# Side-chain swaps in a minibinder for an OmpR/PhoB-type domain

Our target is an OmpR/PhoB-type domain-containing protein from Actinosynnema sp. ALI-1.44.

Target sequence: MLSDDGSPVRIGSGRLRCLLAALVLKANNVVGFDELVEAVWGDDLPANPRPAVYTLVARLRAIIGNAAAIEAGADGYRLGSRRSRRGVGVVA

Starting binder: PGFVALVAERFIKREKDPERRSFFKEVKREFEKDPSLEDRFLENFFKNPGKGPGPQAALRILLRQNQ

Predicted structure:
């Protein structure tokens, strides 16, 4: 629809689309690394899951810009609301 | 056919919280039933960034409006 750094349709890798969906479906809750890996790759695991997740998260952050904040937790990532200053975002 | 229903299905398999599982089942069912929801999901997320009730609330509104 809109072109930012990549339109939603041009989130061309199905993996970025799956990452976005995973974060939205559990928004405001940490999606653990194992959950993210399964959500994005299913049973077709990457050889190096952690770097693969880090790379996808970095790309997704660039695409979604100010639409939401992706926060790293101790063992995963969380999509938070933008209604508060970015520090924790967990209260929302 | 789509990435939202696929992820919801994967979450249903591992989710222990009954309320979250029920939500994921609703998402899977609705997105499988109406493939246009994937485009609307992406549009709602990107069209008005930083506006409104937040990403999950926006998704819930989308599901209700489609019913």
């Amino acid at each position: 629809m809109l072109s930012d750094d990549g339109s939603p349709v041009r989130i061309g890798s199905g993996r970025l689309r799956c990452l976005l969906a995973a974060l939205v479906l559990k928004a405001n809750n940490v999606v653990g690394f194992d959950e993210l890996v399964e959500a994005v790759w299913g049973d077709d695991l990457p050889a190096n899951p952690r770097p693969a997740v880090y790379t996808l998260v970095a790309r997704l952050r660039a695409i979604i810009g100010n639409a939401a904040a992706i926060e790293a937790g101790a063992d995963g990532y969380r999509l938070g609301s933008r209604r508060s200053r970015r520090g924790v975002g967990v209260v929302a | 056919p789509g990435f939202v229903a696929l992820v919801a299905e994967r979450f249903i398999k591992r989710e222990k919280d009954p309320e979250r599982r029920s939500f994921f089942k609703e998402v899977k069912r609705e997105f499988e039933k109406d493939p246009s929801l994937e485009d609307r999901f992406l549009e709602n997320f990107f069209k008005n960034p930083g506006k409104g009730p937040g990403p999950q609330a926006a998704l819930r509104i989308l599901l209700r409006q489609n019913q």

Every structure and binding effect here is a model prediction, and experiments might show something different.

## Trial 1: Glu43 to Ala

According to the prediction, swapping the binder's Glu43 to Ala leaves binding about the same. Neither side chain makes lasting contact with the target from this spot in helix 3, so there is probably little to lose. The starting binder remains our working design.

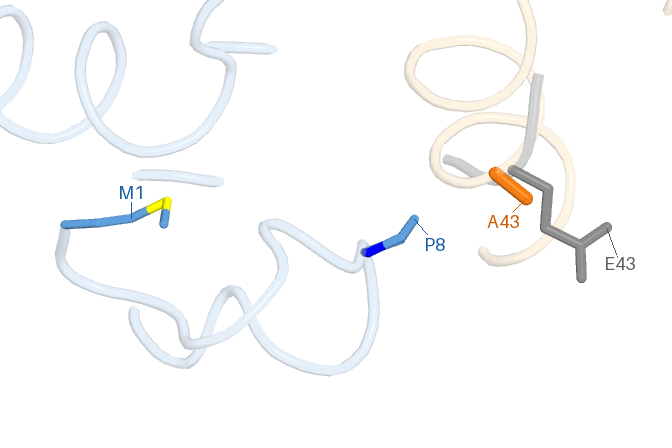
Glu43 to Ala near target Met1 and Pro8, with the old side chain gray, the new one orange and target residues blue. Here and below, any dashes link polar atoms that lie close in one sampled model; the text counts only contacts that most of the models share.

## Trial 2: Glu19 to Ser and Lys51 to Ser

With Glu19 to Ser in helix 2 and Lys51 to Ser in a loop, predicted binding appears unaffected. We remove opposite charges, but neither position engages the target before or after. The working design stays.

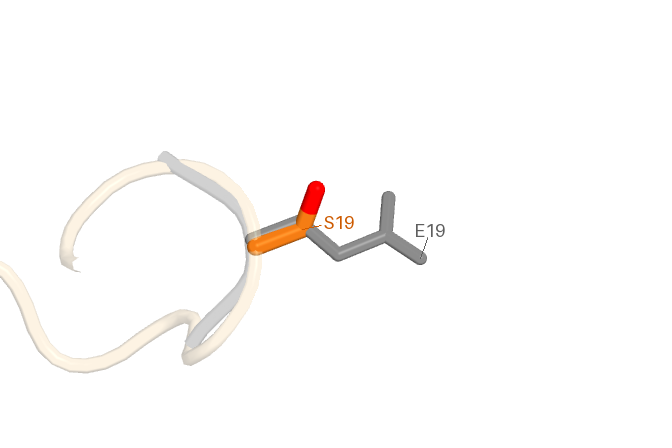
Glu19 to Ser, with no target residue close enough to draw.

## Trial 3: Arg14 to Ile and Gly50 to Ala

As for Arg14 to Ile with Gly50 to Ala, modelled binding holds steady. In helix 1, Arg14 lies along target Asp34, Glu35 and Glu38, forming a salt bridge with Glu38. Isoleucine still touches both glutamates but has no charge to offer, while loop position 50 only grazes the target either way. The salt bridge looks dispensable, though we keep neither swap.

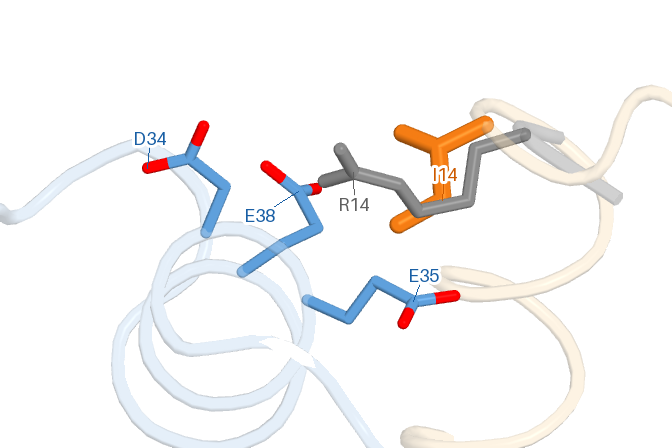
Arg14 to Ile beside target Asp34, Glu35 and Glu38.

## Trial 4: Phe41 to Ile

The Phe41 to Ile variant is predicted to bind worse than the working design. From helix 3, the phenylalanine ring rests against target Leu20 and Val24, and isoleucine loses that contact. Both residues are hydrophobic, so the likely problem is reach and shape. We keep Phe41.

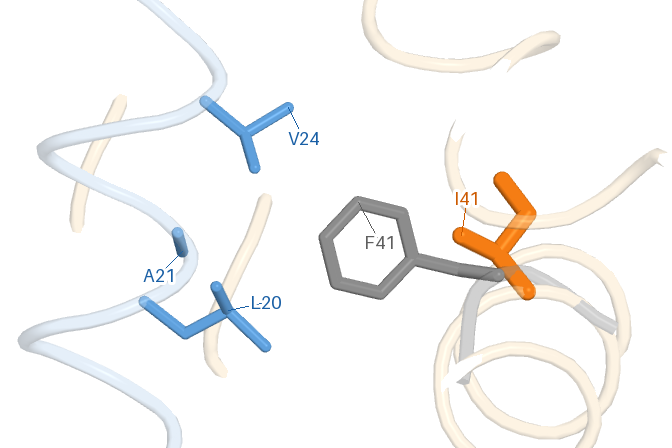
Phe41 to Ile beside target Leu20, Ala21 and Val24.

## Trial 5: Val4 to Ala and Ala8 to Arg

In the presence of Val4 to Ala and Ala8 to Arg, predicted binding is greatly diminished. Both original helix 1 residues brush target Leu25. Ala4 loses touch, while Arg8 hydrogen bonds to the backbone of target Ala39 and meets Gly42.

The binder shifts: its Arg10 loses its own bond to that backbone, and its Val7 leaves target Cys18 and Ala22. Perhaps the new arginine displaces the old, but we cannot separate the swaps, and we drop both.

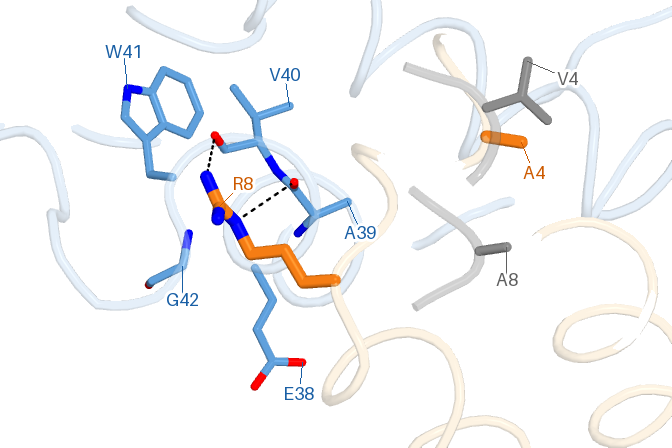
Ala8 to Arg and Val4 to Ala, with the old binder laid onto the new pose, near target Glu38, Ala39, Val40, Trp41 and Gly42.

## Trial 6: Arg20 to Asp

For Arg20 to Asp, computed binding is essentially unchanged. Arg20, in helix 2, sits near the like charge of target Lys26, so you might expect a negative residue to help. But aspartate finds no stable partner, and the repulsion was probably mild. The working design stands.

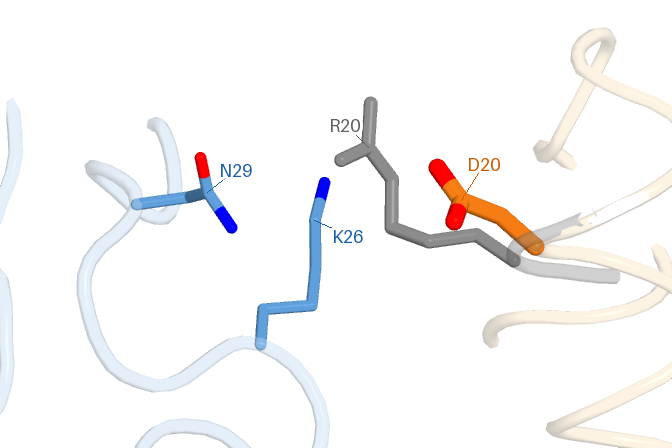
Arg20 to Asp near target Lys26 and Asn29.

## Trial 7: Phe46 to Asn

The prediction has the Phe46 to Asn variant binding no differently from the working design. The ring on helix 3 touches target Ile11, Leu20, Ile63 and Ile64, whereas asparagine hydrogen bonds to the backbone of target Arg10. That bond may compensate, or the hydrophobic contacts may be worth less than they look. Phe46 stays.

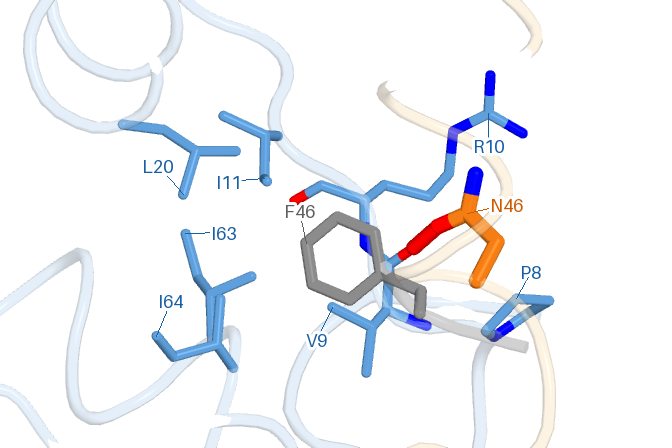
Phe46 to Asn near target Arg10, Ile11, Leu20, Ile63 and Ile64.

## Trial 8: Phe3 to Gln and Phe11 to Glu

With Phe3 to Gln and Phe11 to Glu, modelled binding appears unaffected. Gln3 keeps the ring's contacts with target Arg17 and Cys18, but Glu11 gives up target Ala22, Leu25, Lys26 and Ala39 to sit by the like charge of Glu35.

That sounds costly for helix 1. A new salt bridge from binder Glu38 to target Arg17 may offset it, though the contacts do not fully explain the result. We keep neither swap.

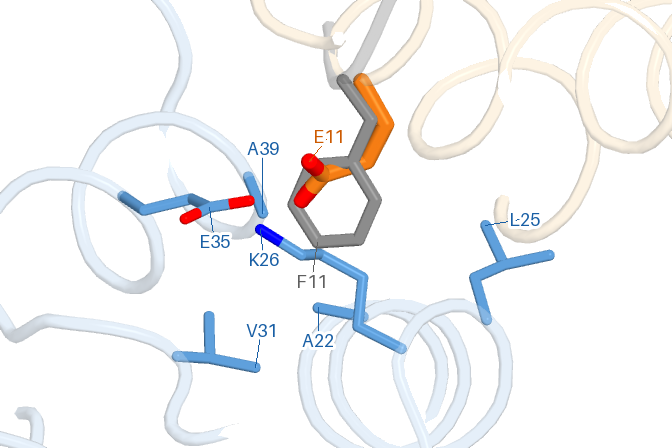
Phe11 to Glu near target Ala22, Leu25, Lys26, Val31, Glu35 and Ala39.

## Trial 9: Gly50 to Asp and Pro55 to Ala

When we combine Gly50 to Asp and Pro55 to Ala, predicted binding improves. Gly50 skims target Asn66, Ala67 and Arg82, and aspartate skims only Arg82. In helix 4, alanine keeps proline's contact with target Val24 but loses Leu79, while binder Lys51 now meets target Ala69.

Attraction between Asp50 and target Arg82 could help, although no salt bridge appears and neither swap is isolated here. Both enter the working design.

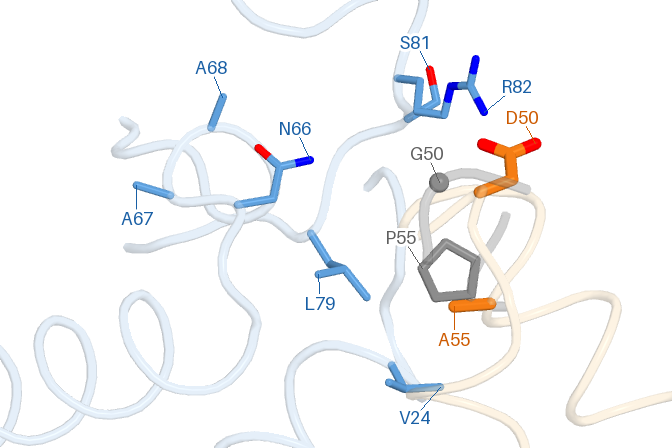
Pro55 to Ala and Gly50 to Asp, with target residues including Val24, Ala67, Leu79 and Arg82.

## Trial 10: Asn44 to Ile

According to the prediction, the Asn44 to Ile variant binds better than the new working design. Neither residue holds any contact with the target, yet the binder shifts. Its Val4, Phe23 and Phe41 all come to rest on target Leu25, with Phe41 leaving Leu20 and Ala21.

The effect is presumably indirect: isoleucine may change how helix 3 settles within the binder, gathering hydrophobic side chains around that target leucine. We carry Ile44 forward.

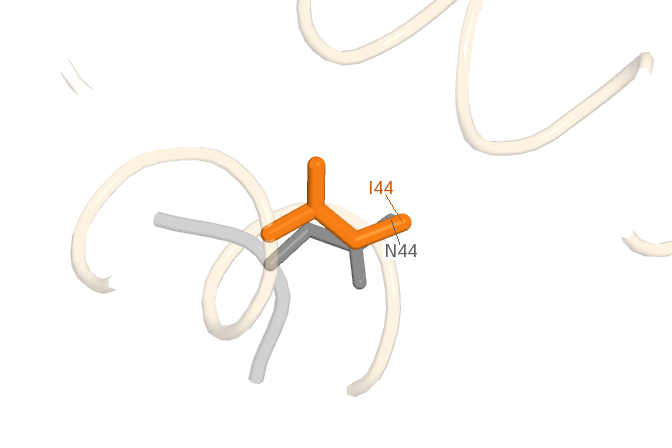
Asn44 to Ile, with the old binder laid onto the new pose and no target residue close enough to draw.

## Trial 11: Val4 to Ile and Pro49 to Leu

In the presence of Val4 to Ile and Pro49 to Leu, computed binding appears unchanged. Ile4 adds target Ala21 to its Leu25 contact. In the loop, where proline has no regular partner, leucine reaches target Ala68, Gly80 and Ser81. Extra contact alone is apparently not enough, and the working design stays.

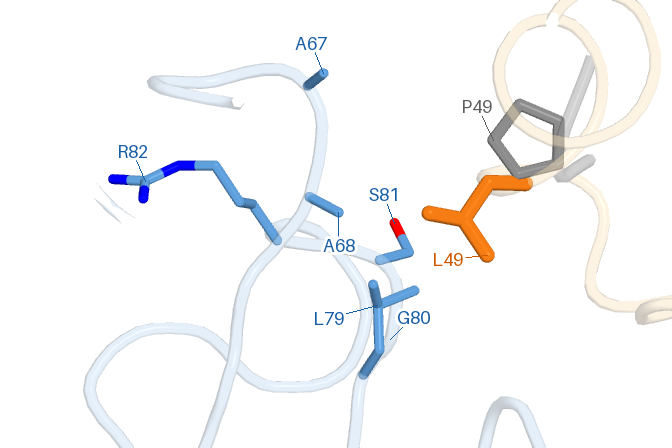
Pro49 to Leu, with target residues including Ala68, Gly80 and Ser81.

## Trial 12: Arg10 to Gln and Phe11 to Thr

With Arg10 to Gln and Phe11 to Thr, predicted binding suffers badly. Gln10 touches target Glu38 but lacks arginine's hydrogen bond to the Ala39 backbone. Thr11 hardly reaches the target, where the ring covered Ala22, Leu25, Lys26, Val31 and Ala39. The binder also moves.

Glu11 was tolerated earlier, which casts suspicion on losing Arg10, but the surrounding sequence differs and either swap could be responsible. We discard both.

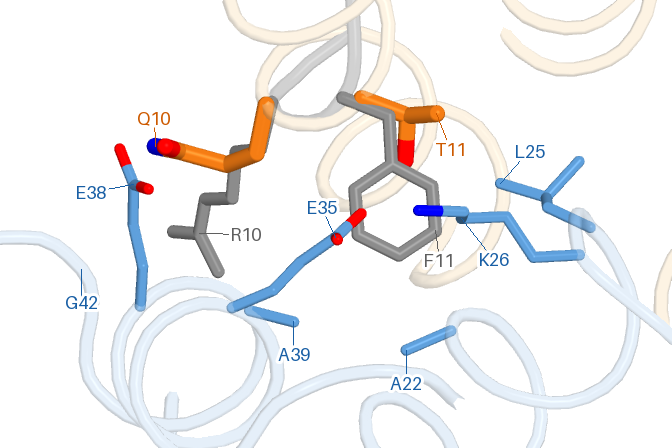
Phe11 to Thr and Arg10 to Gln, with target residues including Ala22, Leu25, Glu38 and Ala39.

## Trial 13: Phe24 to Arg and Phe41 to Leu

The variant with Phe24 to Arg and Phe41 to Leu is predicted to bind far worse. In the working design, Phe24 on helix 2 lies against target Leu25 and Lys26, and Phe41 against Val24 and Leu25.

The variant cannot be placed reliably, so we have no new contacts to read. Plausibly, removing both rings and bringing a positive charge toward target Lys26 undermines the hydrophobic patch. Both phenylalanines stay.

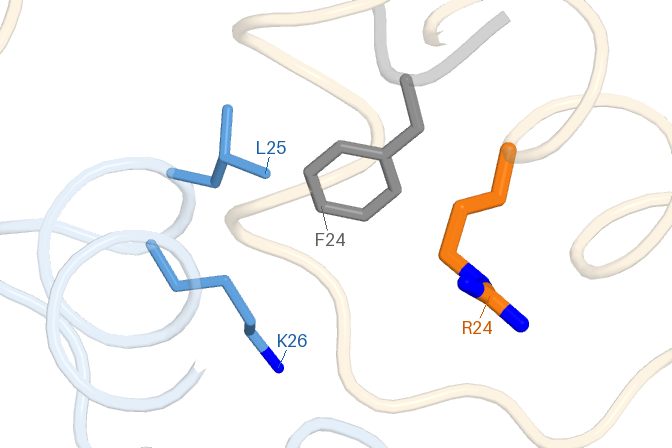
Phe24 to Arg near target Leu25 and Lys26, with the variant laid onto the earlier design's pose.

## Trial 14: Asp39 to Glu and Ala55 to Leu

With Asp39 to Glu and Ala55 to Leu, modelled binding appears diminished. In helix 3, position 39 loses its faint contact with target Arg17. Leu55 keeps target Val24 but loses Leu25, and as the binder shifts, its Val4, Phe23 and Phe41 leave that leucine too. Leu55 may be too bulky, though Glu39 could share the blame. Neither is kept.

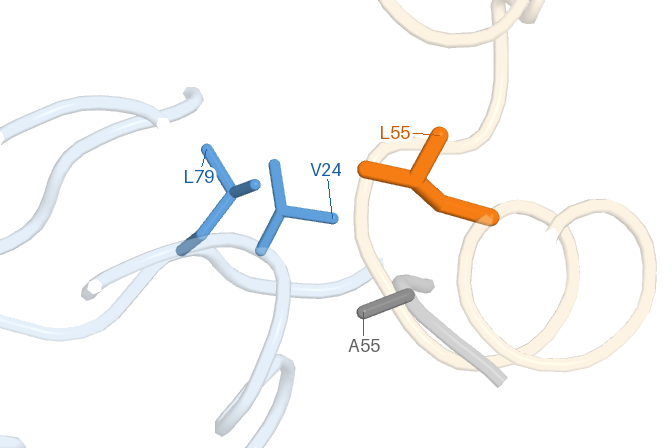
Ala55 to Leu near target Val24 and Leu79, with the old binder laid onto the new pose.

## Trial 15: Val4 to Ile

As for Val4 to Ile on its own, predicted binding is unaffected. Again the larger side chain keeps target Leu25 and adds Ala21. There seems to be room for the extra carbon but little reward, so Val4 remains.

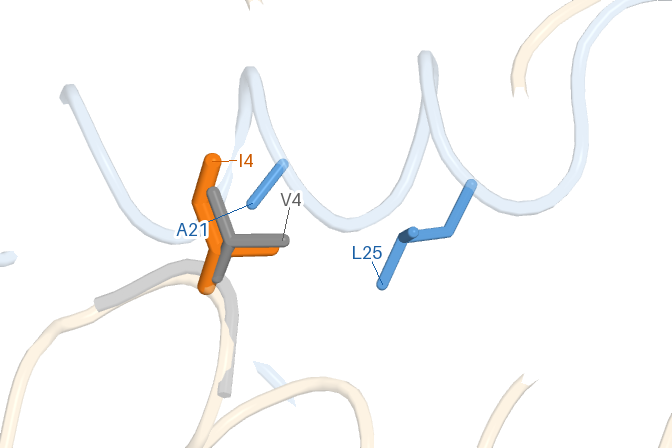
Val4 to Ile beside target Ala21 and Leu25.

## Trial 16: Phe45 to Val and Phe46 to Glu

The variant with Phe45 to Val and Phe46 to Glu is predicted to bind much like the working design. Position 45 trades target Val24, Ala27 and Leu79 for Leu20. Glu46 abandons the ring's broad contact, which includes target Leu20, Val24 and Leu79.

The binder shifts, its Phe3 meeting target Cys18 and its Phe41 meeting Leu20, which may compensate. Several contacts with target Leu25 also disappear, so those cannot be the whole story. We keep the working design.

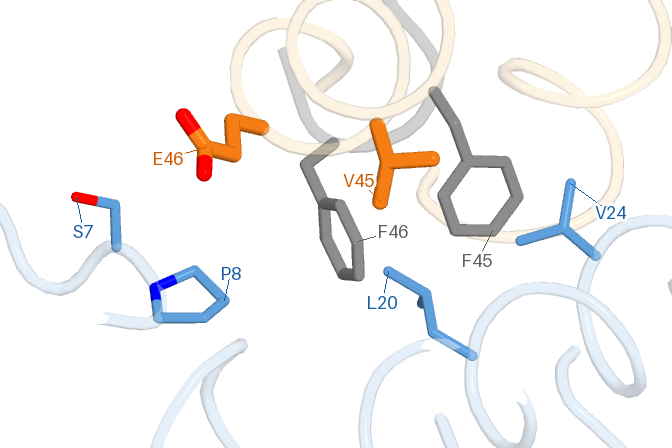
Phe46 to Glu and Phe45 to Val near target Ser7, Pro8, Leu20 and Val24, with the old binder laid onto the new pose.

## Trial 17: Ala55 to Pro

In the presence of Ala55 to Pro, computed binding appears unaffected. Both compact residues touch target Val24 and Leu25. Since restoring proline has no clear cost, Asp50 may account for the gain in trial 9, although Ile44 has changed the context. We retain Ala55.

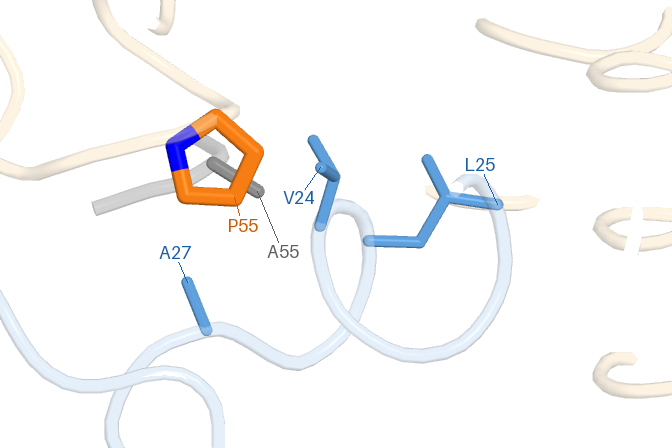
Ala55 to Pro beside target Val24, Leu25 and Ala27.

## What the predictions favor

The best design carries Asn44 to Ile, Gly50 to Asp and Pro55 to Ala. It is predicted to bind better than the start, with a confidently modelled interface.

Final binder: PGFVALVAERFIKREKDPERRSFFKEVKREFEKDPSLEDRFLEIFFKNPDKGPGAQAALRILLRQNQ

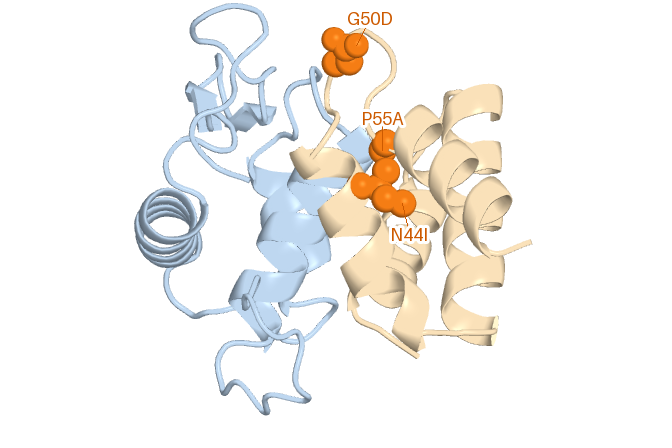
The final complex, with the target pale blue, the binder pale orange and side chains that differ from the start as orange spheres.

The predictions favor hydrophobic cover over the target helix bearing Ala21, Ala22, Val24 and Leu25. The binder supplies it through Val4, Val7, Phe11, Phe23, Phe24, Val27 and Phe41. The case for an aromatic ring is clearest at position 41, while position 4 accepts valine or isoleucine. Beside this patch, the predictions favor keeping binder Arg10 bonded to the backbone of target Ala39, though that evidence comes from paired swaps.

They also favor isoleucine at binder position 44, away from the target, and aspartate at 50 together with a compact alanine or proline at 55. Binder Arg14, Arg20, Phe45 and Phe46 appear more forgiving, and added contact at position 49 brings no evident gain.

Avoid shortening binder Phe41, replacing Arg10 and Phe11 together, or shrinking Val4 while placing arginine at position 8. More tentatively, avoid positive charge at position 24 and bulk at 55.